# A nanobody on an N-acetyltransferase domain

The surface we are looking at is built around a helix, the loop that follows it, and a neighboring patch of strand and loops. It offers a mix of charged side chains, nonpolar groups and exposed backbone. It belongs to our target, an N-acetyltransferase domain-containing protein, and the binder covering it is a 115-residue nanobody. All structures and binding outcomes here are computed, and none comes from an experiment.

Here is the target: MPEGSHRDMRDLPQGRGSGPYVVRHAGRSDVAGARSVMLDTFYREFDYGYVPQWHDDVVDIVGTYLTHPRHTLVVAVLGEEVVGTTALNSRGPAHPPHPRRLTERYPTGRTAQLLRVYVRPDHRRHGLARAMVRTACEFAAGVPGYDAIYLHTNVDIPGAEAFWRSIADEVCDARTTGEHGGYGTVHFEIPIPVAAATGRCGG

And here is the starting nanobody: EVQLVESGGGLVQTGDSLRLSCAASGSTSGINNMAWFRQAPGKQRELVARVFSGGTIQYADFAKVRFTISRDTAKQTVYLQMSSLRPEDTAVYYCAVVRSLVLYWGQGTQVTVSS

Backbone model:
């Protein structure tokens, strides 16, 4: 609630807020900050850093997310600093490495995929990841032609599996199927409400 | 529920301008995506422009120079100002909003651009 004072961080403008943070869709001014969050996550928290075969979206954030009508990038910001990301594209899981049945269940074009869900360590435990994912899901609901929201995560990433189990439905655990030779990937779905004329199924 | 009423369509000539309006009524709290889509005969419905609750605006490539989306929050109305219209802009234009993860559509307004 703005009252003409800049002292109260909760009075910062627009977007889905979480205390002094703002969660919103990214603009061009957010690109460098979002890239920084992604790259820092790859190098500081993952075993592999930047991998060209997997990270072409990090090179071209504008073309991949900002100008694509079916894709988006959501950011969490504190003041002018980007402190978190959540991206969404229209690609389903690829085979290889993922099971072919998942590719068939979540075909490219009809599947919204969540990825790049990162929050800088000092900014965690403020609900930012959930807020960004909610915003991305709201975007997906507004894009004709998506049947489901899909994601996968590596179980070796601390906290990731537990986070996704709290907001999404498990659809495959590669650890139990053996399909990736002990590769620790868990796959999840977030359903999209399907009936605009009847409203939300199951309420 | 949300009801959407589009207006402002019609038959115009190449080079003309039109302003489309979409008024939202009913349960309008929590609307977070307001958009214009269009559908030409035999083609898939496609995004023209979208405004998010945070103010970020997205345009389709064909629209970003010639069209302007805007929102009047007090009237719960979204507008599409279309300039330099071309025959390929001929389509039914639909208003769309998202509320509570449900996509609502208006009935559409016809825009026809003659040579």
């Amino acid at each position: 609630m703005p009252e003409g004072s800049h002292r109260d961080m909760r009075d910062l403008p627009q977007g889905r807020g979480s205390g002094p943070y703002v969660v919103r869709h990214a603009g061009r001014s957010d690109v460098a900050g979002a890239r920084s969050v992604m790259l820092d996550t790859f190098y500081r928290e993952f075993d592999y850093g930047y991998v060209p075969q997997w990270h072409d979206d990090v090179v071209d954030i504008v073309g991949t997310y900002l100008t694509h009508p079916r894709h988006t990038l959501v950011v969490a910001v504190l003041g002018e600093e980007v402190v978190g990301t959540t991206a969404l594209n229209s690609r389903g899981p690829a085979h290889p490495p993922h099971p072919r049945r998942l590719t068939e269940r979540y075909p490219t074009g009809r599947t919204a995929q969540l990825l790049r869900v990162y929050v800088r360590p000092d900014h965690r435990r403020h609900g930012l990841a959930r807020a960004m994912v909610r915003t991305a899901c709201e975007f997906a609901a507004g894009v004709p032609g998506y049947d489901a929201i899909y994601l996968h995560t590596n179980v070796d990433i601390p906290g990731a599996e537990a986070f996704w189990r709290s907001i999404a439905d498990e659809v495959c655990d590669a650890r139990t199927t053996g399909e990736h030779g002990g590769y620790g990937t868990v796959h999840f779905e977030i359903p999209i409400p399907v009936a605009a004329a009847t409203g939300r199924c199951g309420g | 529920e949300v009801q959407l009423v589009e207006s402002g369509g019609g038959l115009v000539q190449t080079g003309d301008s039109l302003r489309l309006s979409c008024a939202a009524s009913g349960s309008t709290s929590g609307i977070n995506n307001m958009a214009w889509f269009r559908q030409a005969p035999g083609k898939q419905r496609e995004l023209v422009a979208r405004v998010f609750s945070g103010g970020t605006i997205q345009y389709a490539d064909f629209a970003k120079v010639r069209f302007t989306i805007s929102r009047d929050t007090a009237k719960q109305t979204v507008y599409l100002q279309m300039s330099s219209l071309r025959p390929e802009d001929t389509a039914v234009y639909y208003c769309a909003v998202v509320r509570s993860l449900v996509l609502y559509w208006g009935q559409g307004t016809q825009v026809t651009v003659s040579s």

Numbering runs sequentially along each chain, without an antibody scheme. At the start, all three binding loops take part. In CDR1, Asn32 hydrogen-bonds to target Glu138. In CDR2, Phe52 rests against target His25 and Phe139. In CDR3, Leu101 lies along the target helix. We compare each variant with the incumbent, the best design so far.

## 1. Positions 33, 56 and 101

We begin with asparagine 33 to tyrosine, threonine 56 to valine and leucine 101 to phenylalanine. Predicted binding is improved.

Binder Asn33 only grazes the target, whereas tyrosine reaches target Phe139 and hydrogen-bonds to the backbone of Gly142. Binder Val56 gives up a hydrogen bond to the target His25 backbone and settles against Ala26 and Gly27. Binder Phe101 keeps leucine's contacts with target Cys137, Glu138 and Ala141, loses Pro193, and adds Met9, Arg10 and Arg134, while its backbone bonds to Glu138.

The neighbors adjust too. Binder Asn32 gains a hydrogen bond to target His25, and binder Arg50 moves its bond from the backbone of target Gly142 to that of Pro69. The larger rings plausibly fill the surface better, but we cannot credit any one mutation. All three go forward in the new incumbent.

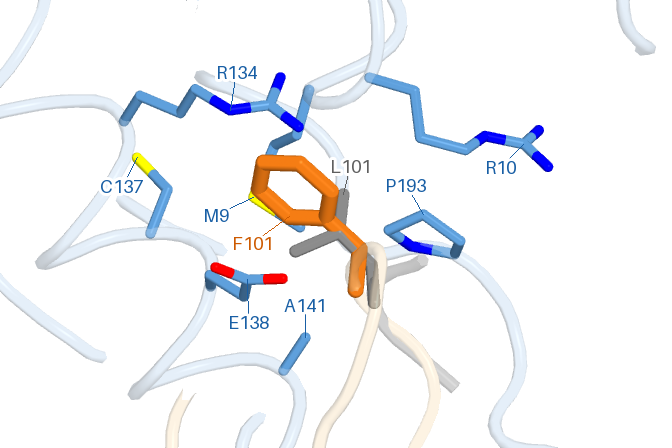
Leucine 101 to phenylalanine, with the old side chain gray, the new one orange, and target residues including Met9, Arg10 and Glu138 blue. The close-ups each come from a single predicted structure, whose polar contacts are dashed; the text goes by what most predictions agree on, which may be fewer bonds.

## 2. Position 50

Changing arginine 50 to phenylalanine gives a variant that scores far below the incumbent. Arginine both lies against target Phe139 and hydrogen-bonds to the Pro69 backbone. A phenyl ring cannot make that bond, which may explain the loss, although the variant has no reliable placement for us to inspect.

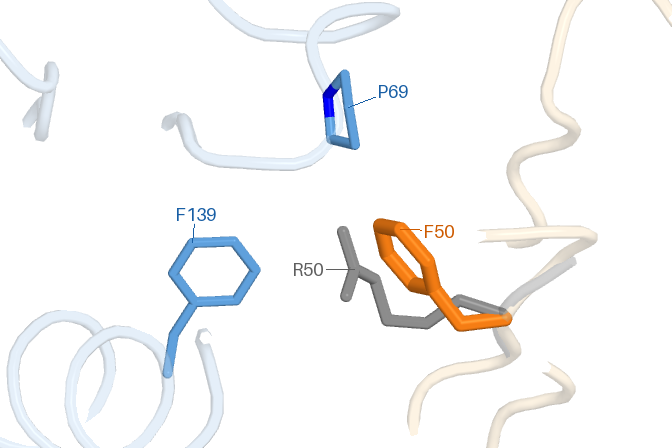
Arginine 50 to phenylalanine, overlaid on the incumbent's pose beside target Pro69 and Phe139.

## 3. Positions 32, 100 and 101

Now take asparagine 32 to histidine, serine 100 to glycine and phenylalanine 101 to leucine. Predicted binding is greatly reduced.

In the incumbent, binder Asn32 hydrogen-bonds to target His25, Glu138 and the Thr135 backbone. Histidine may fit that network poorly, glycine may loosen CDR3, and leucine offers less surface. These remain inferences, since the modelled complex is uncertain.

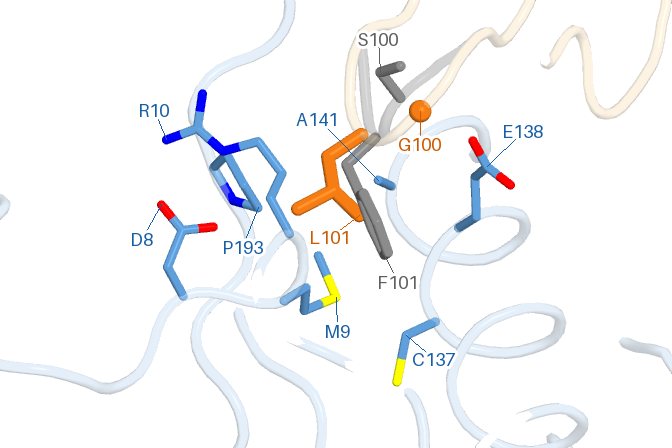
Phenylalanine 101 to leucine and serine 100 to glycine, overlaid on the incumbent's pose near target Met9, Arg10 and Glu138.

## 4. Positions 30, 101 and 103

With glycine 30 to tyrosine, phenylalanine 101 to leucine and leucine 103 to valine, the design scores far below the incumbent.

Binder Gly30 only brushes target Glu138, while binder Leu103 covers target Gly142 and Pro144. Shrinking two CDR3 side chains could thin the packing, and tyrosine could distort CDR1. We have no dependable structure to decide between them.

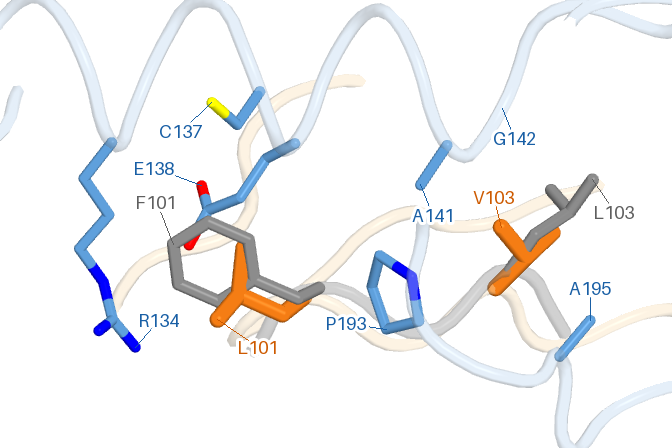
Phenylalanine 101 to leucine and leucine 103 to valine, with target Glu138, Ala141 and Gly142.

## 5. Positions 32, 100 and 101

Next come asparagine 32 to serine, serine 100 to alanine and phenylalanine 101 to leucine. Predicted binding is reduced.

Here we can see what changes. Binder Ser32 loses asparagine's hydrogen bonds, and the backbones at binder positions 100 and 101 no longer bond to target Glu138. Leucine picks up target Pro193 but lets go of Arg134 and Ala141. A looser hold on the helix is the likely cost, though we cannot apportion it among the mutations.

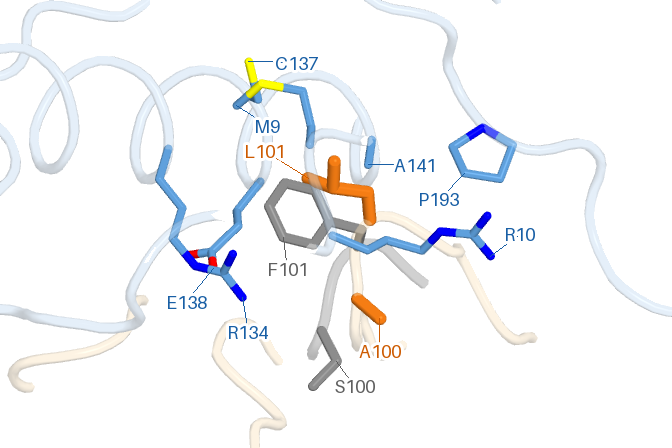
Phenylalanine 101 to leucine and serine 100 to alanine, with target Arg10, Arg134 and Glu138.

## 6. Positions 50, 53 and 101

This variant combines arginine 50 to glutamate, serine 53 to proline and phenylalanine 101 to methionine, and predicted binding is sharply reduced.

Glutamate reverses the charge and cannot donate arginine's hydrogen bond to target Pro69. Binder Ser53 has no lasting contact, but proline could reshape CDR2, and methionine removes the ring beside the target helix. With the binder's position unresolved, each is a suspect.

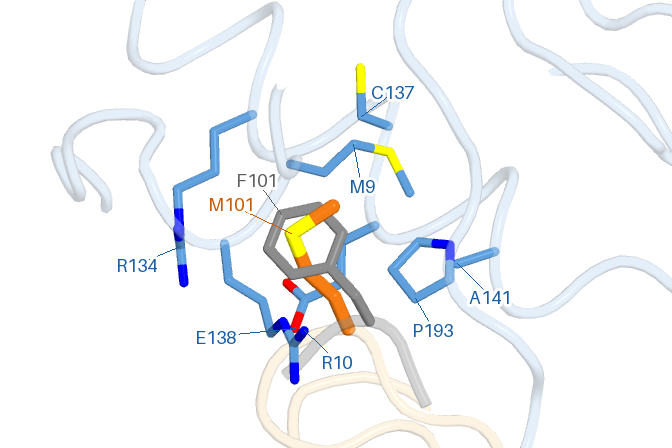
Phenylalanine 101 to methionine, overlaid on the incumbent's pose near target Met9, Cys137 and Glu138.

## 7. Positions 52, 98 and 101

Phenylalanine 52 to asparagine, valine 98 to isoleucine and phenylalanine 101 to tyrosine together score far below the incumbent.

Binder Phe52 normally lies against target His25 and Phe139, and a small amide is probably a poor substitute. The other mutations add bulk near target Glu138, where room may be limited. No trustworthy arrangement emerges to test either idea.

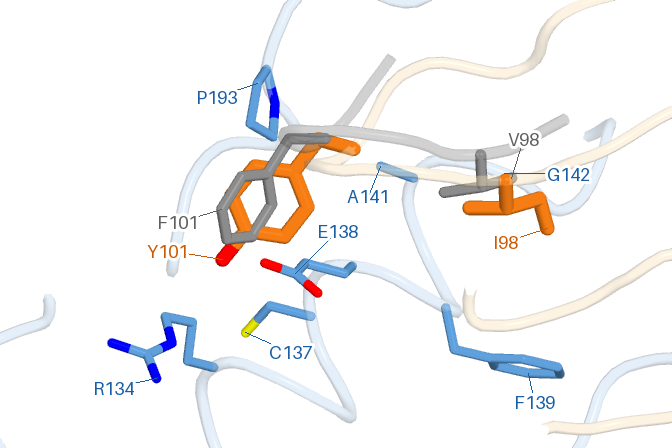
Phenylalanine 101 to tyrosine and valine 98 to isoleucine, with target Glu138, Ala141 and Gly142.

## 8. Positions 58, 102 and 104

Consider glutamine 58 to methionine, valine 102 to tryptophan and tyrosine 104 to histidine. Predicted binding is greatly reduced.

Binder Gln58 hydrogen-bonds to the backbone of target Leu66 and His68, and methionine lacks the amide for that job. Binder Val102 and Tyr104 touch target Ala196 and Thr198, respectively. The new contacts cannot be modelled with confidence, so the missing amide is only one candidate.

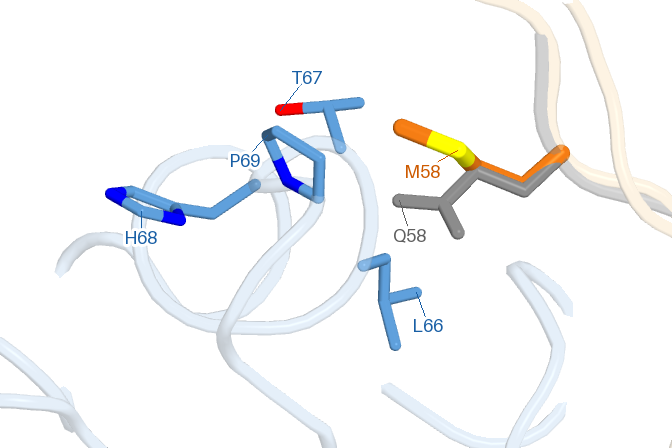
Glutamine 58 to methionine, overlaid on the incumbent's pose beside target Leu66, Thr67, His68 and Pro69.

## 9. Position 31

On its own, isoleucine 31 to aspartate scores below the incumbent. Neither side chain makes a persistent contact with the target, yet the nanobody adopts a different pose. The contacts do not explain this result.

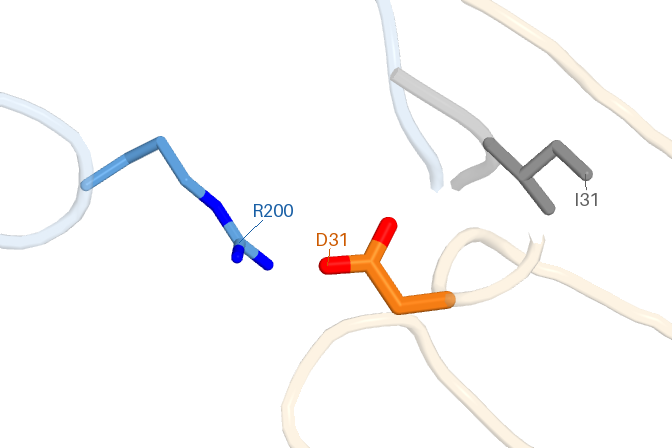
Isoleucine 31 to aspartate near target Arg200, with the incumbent overlaid on the variant's pose.

## 10. Position 104

When we change tyrosine 104 to lysine, predicted binding is greatly reduced. Tyrosine rests on target Thr198, while the lysine variant finds no convincing placement. A positive charge may be unwelcome here, or lysine may disturb CDR3, but the contacts leave the cause open.

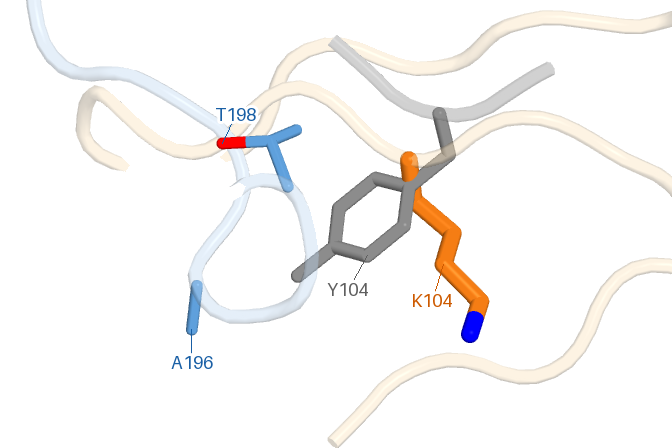
Tyrosine 104 to lysine, with target Ala196 and Thr198.

## 11. Positions 56, 101 and 104

Here we have valine 56 to asparagine, phenylalanine 101 to aspartate and tyrosine 104 to arginine. The variant scores far below the incumbent.

Its structure is uncertain, so we reason from the incumbent's. Aspartate would replace a broad ring with a negative charge beside target Glu138. Asparagine would put a polar group against target Ala26 and Gly27, and arginine again makes binder position 104 positive. Any of these could contribute.

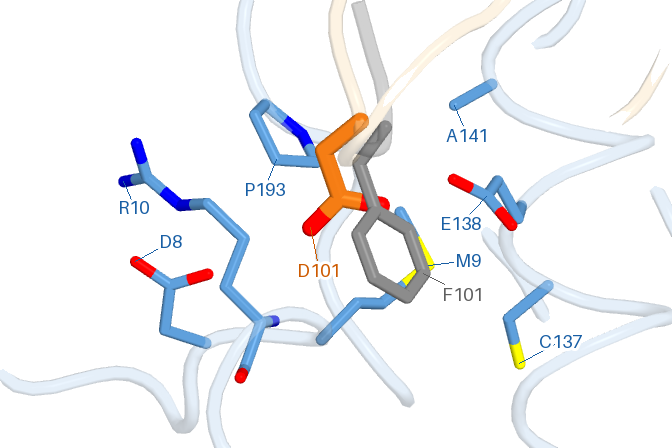
Phenylalanine 101 to aspartate, overlaid on the incumbent's pose near target Arg10, Cys137 and Glu138.

## 12. Positions 33, 53 and 103

Tyrosine 33 to valine, serine 53 to arginine and leucine 103 to glutamine leave predicted binding much reduced.

Valine lacks the hydroxyl that can bond to the target Gly142 backbone, and may be too short to reach Phe139. Glutamine brings polarity to a contact with target Pro144, while arginine adds bulk and charge to CDR2. Without a credible complex, their effects remain conjecture.

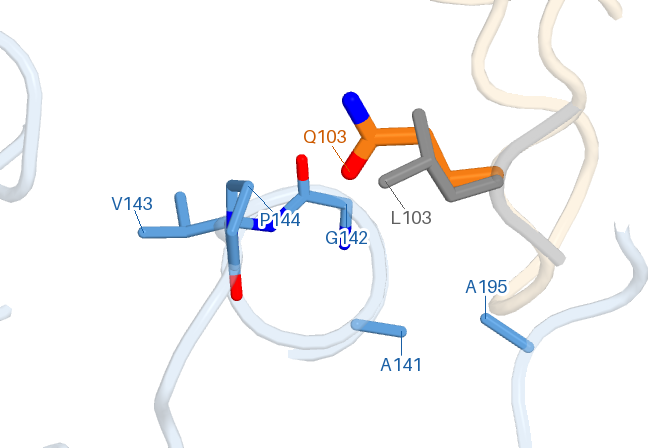
Leucine 103 to glutamine, overlaid on the incumbent's pose beside target Gly142, Val143 and Pro144.

## 13. Position 104

Now try tyrosine 104 to valine. This variant scores above the incumbent.

Valine gives up the contact with target Thr198 and makes no stable one of its own. Elsewhere, binder Phe101 now reaches target Pro193 while keeping its other partners. Perhaps a compact, branched residue lets CDR3 settle more favorably. It also suggests that lysine's trouble comes from something other than removing tyrosine. Val104 is carried forward in the new incumbent.

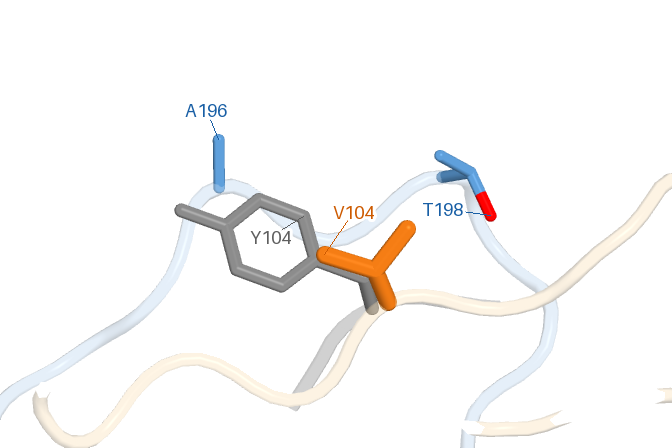
Tyrosine 104 to valine, with target Ala196 and Thr198.

## 14. Position 98

With valine 98 to tyrosine, predicted binding is sharply reduced. Valine sits against target Glu138 and Gly142, and because glycine has no side chain, that is a close approach to the helix backbone. Tyrosine is probably too large, though we have no reliable model showing a clash.

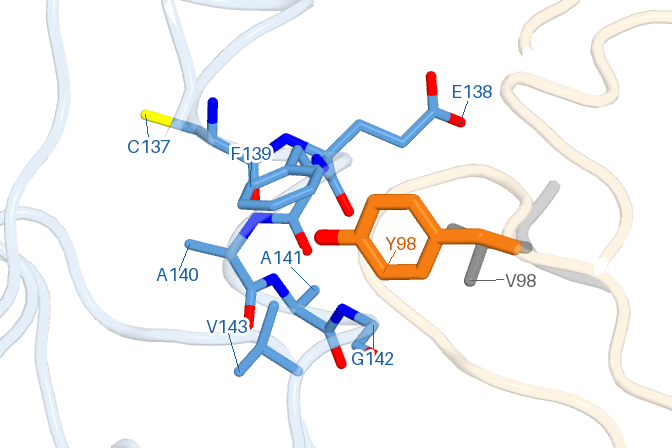
Valine 98 to tyrosine, overlaid on the incumbent's pose along target Cys137 through Val143.

## 15. Positions 30, 98 and 101

The combination of glycine 30 to tyrosine, valine 98 to isoleucine and phenylalanine 101 to lysine scores far below the incumbent.

Lysine would remove the ring's packing and place a positive charge near target Arg10 and Arg134. The other mutations enlarge residues close to target Glu138. Repulsion and crowding are both plausible, but the binding geometry is unresolved.

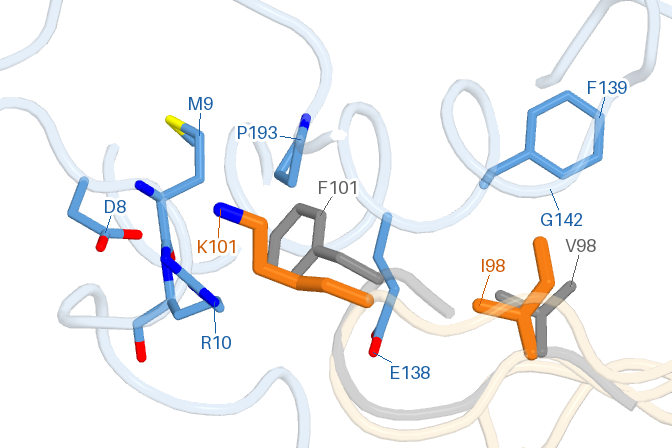
Phenylalanine 101 to lysine and valine 98 to isoleucine, overlaid on the incumbent's pose near target Arg10, Glu138 and Gly142.

## 16. Positions 33, 57 and 101

Take tyrosine 33 to glutamine, isoleucine 57 to threonine and phenylalanine 101 to leucine. Predicted binding is greatly reduced.

Binder Gln33 bonds to the target Glu138 backbone but loses tyrosine's contacts with Phe139 and Gly142. Binder Leu101 retains only its packing against target Cys137, Glu138 and Pro193. Binder Asn32 also loses its bonds to target His25 and Thr135, while binder position 57 has no regular partner before or after. The damage appears to be spread across the interface.

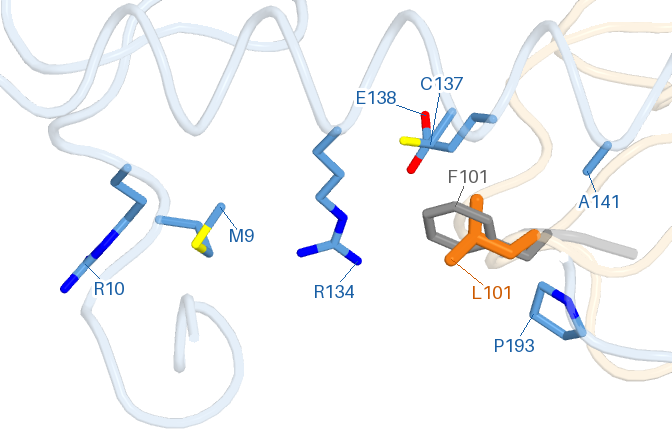
Phenylalanine 101 to leucine, with target Met9, Arg10, Cys137, Glu138 and Pro193.

## What this target wants

The best design is variant 13, carrying asparagine 33 to tyrosine, threonine 56 to valine, leucine 101 to phenylalanine and tyrosine 104 to valine. It scores far above the start, and its interface is predicted with confidence.

Here is its sequence: EVQLVESGGGLVQTGDSLRLSCAASGSTSGINYMAWFRQAPGKQRELVARVFSGGVIQYADFAKVRFTISRDTAKQTVYLQMSSLRPEDTAVYYCAVVRSFVLVWGQGTQVTVSS

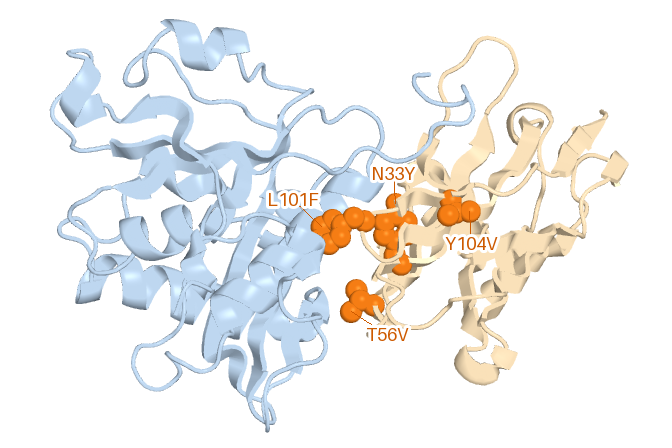
The final complex, with the target pale blue, the binder pale orange, and side chains that differ from the start as orange spheres.

The predictions favor a binder that surrounds target Glu138 with hydrogen bonds, from binder Asn32 and the backbone at positions 100 and 101. They favor aromatic packing on either side: binder Phe101 between the target helix and Met9, Arg10 and Pro193, and binder Tyr33 and Phe52 around target Phe139. Binder Arg50 and Gln58 supply polar groups for exposed target backbone, while binder Leu47, Val56 and Leu103 add nonpolar contact.

Much of that picture comes from combined mutations. The single mutations give the firmest predicted preferences: keep the binder's Arg50 over phenylalanine, keep position 98 compact, and choose valine at 104. They also argue against aspartate at 31 and lysine at 104, even though neither position holds a steady contact with the target in the final model.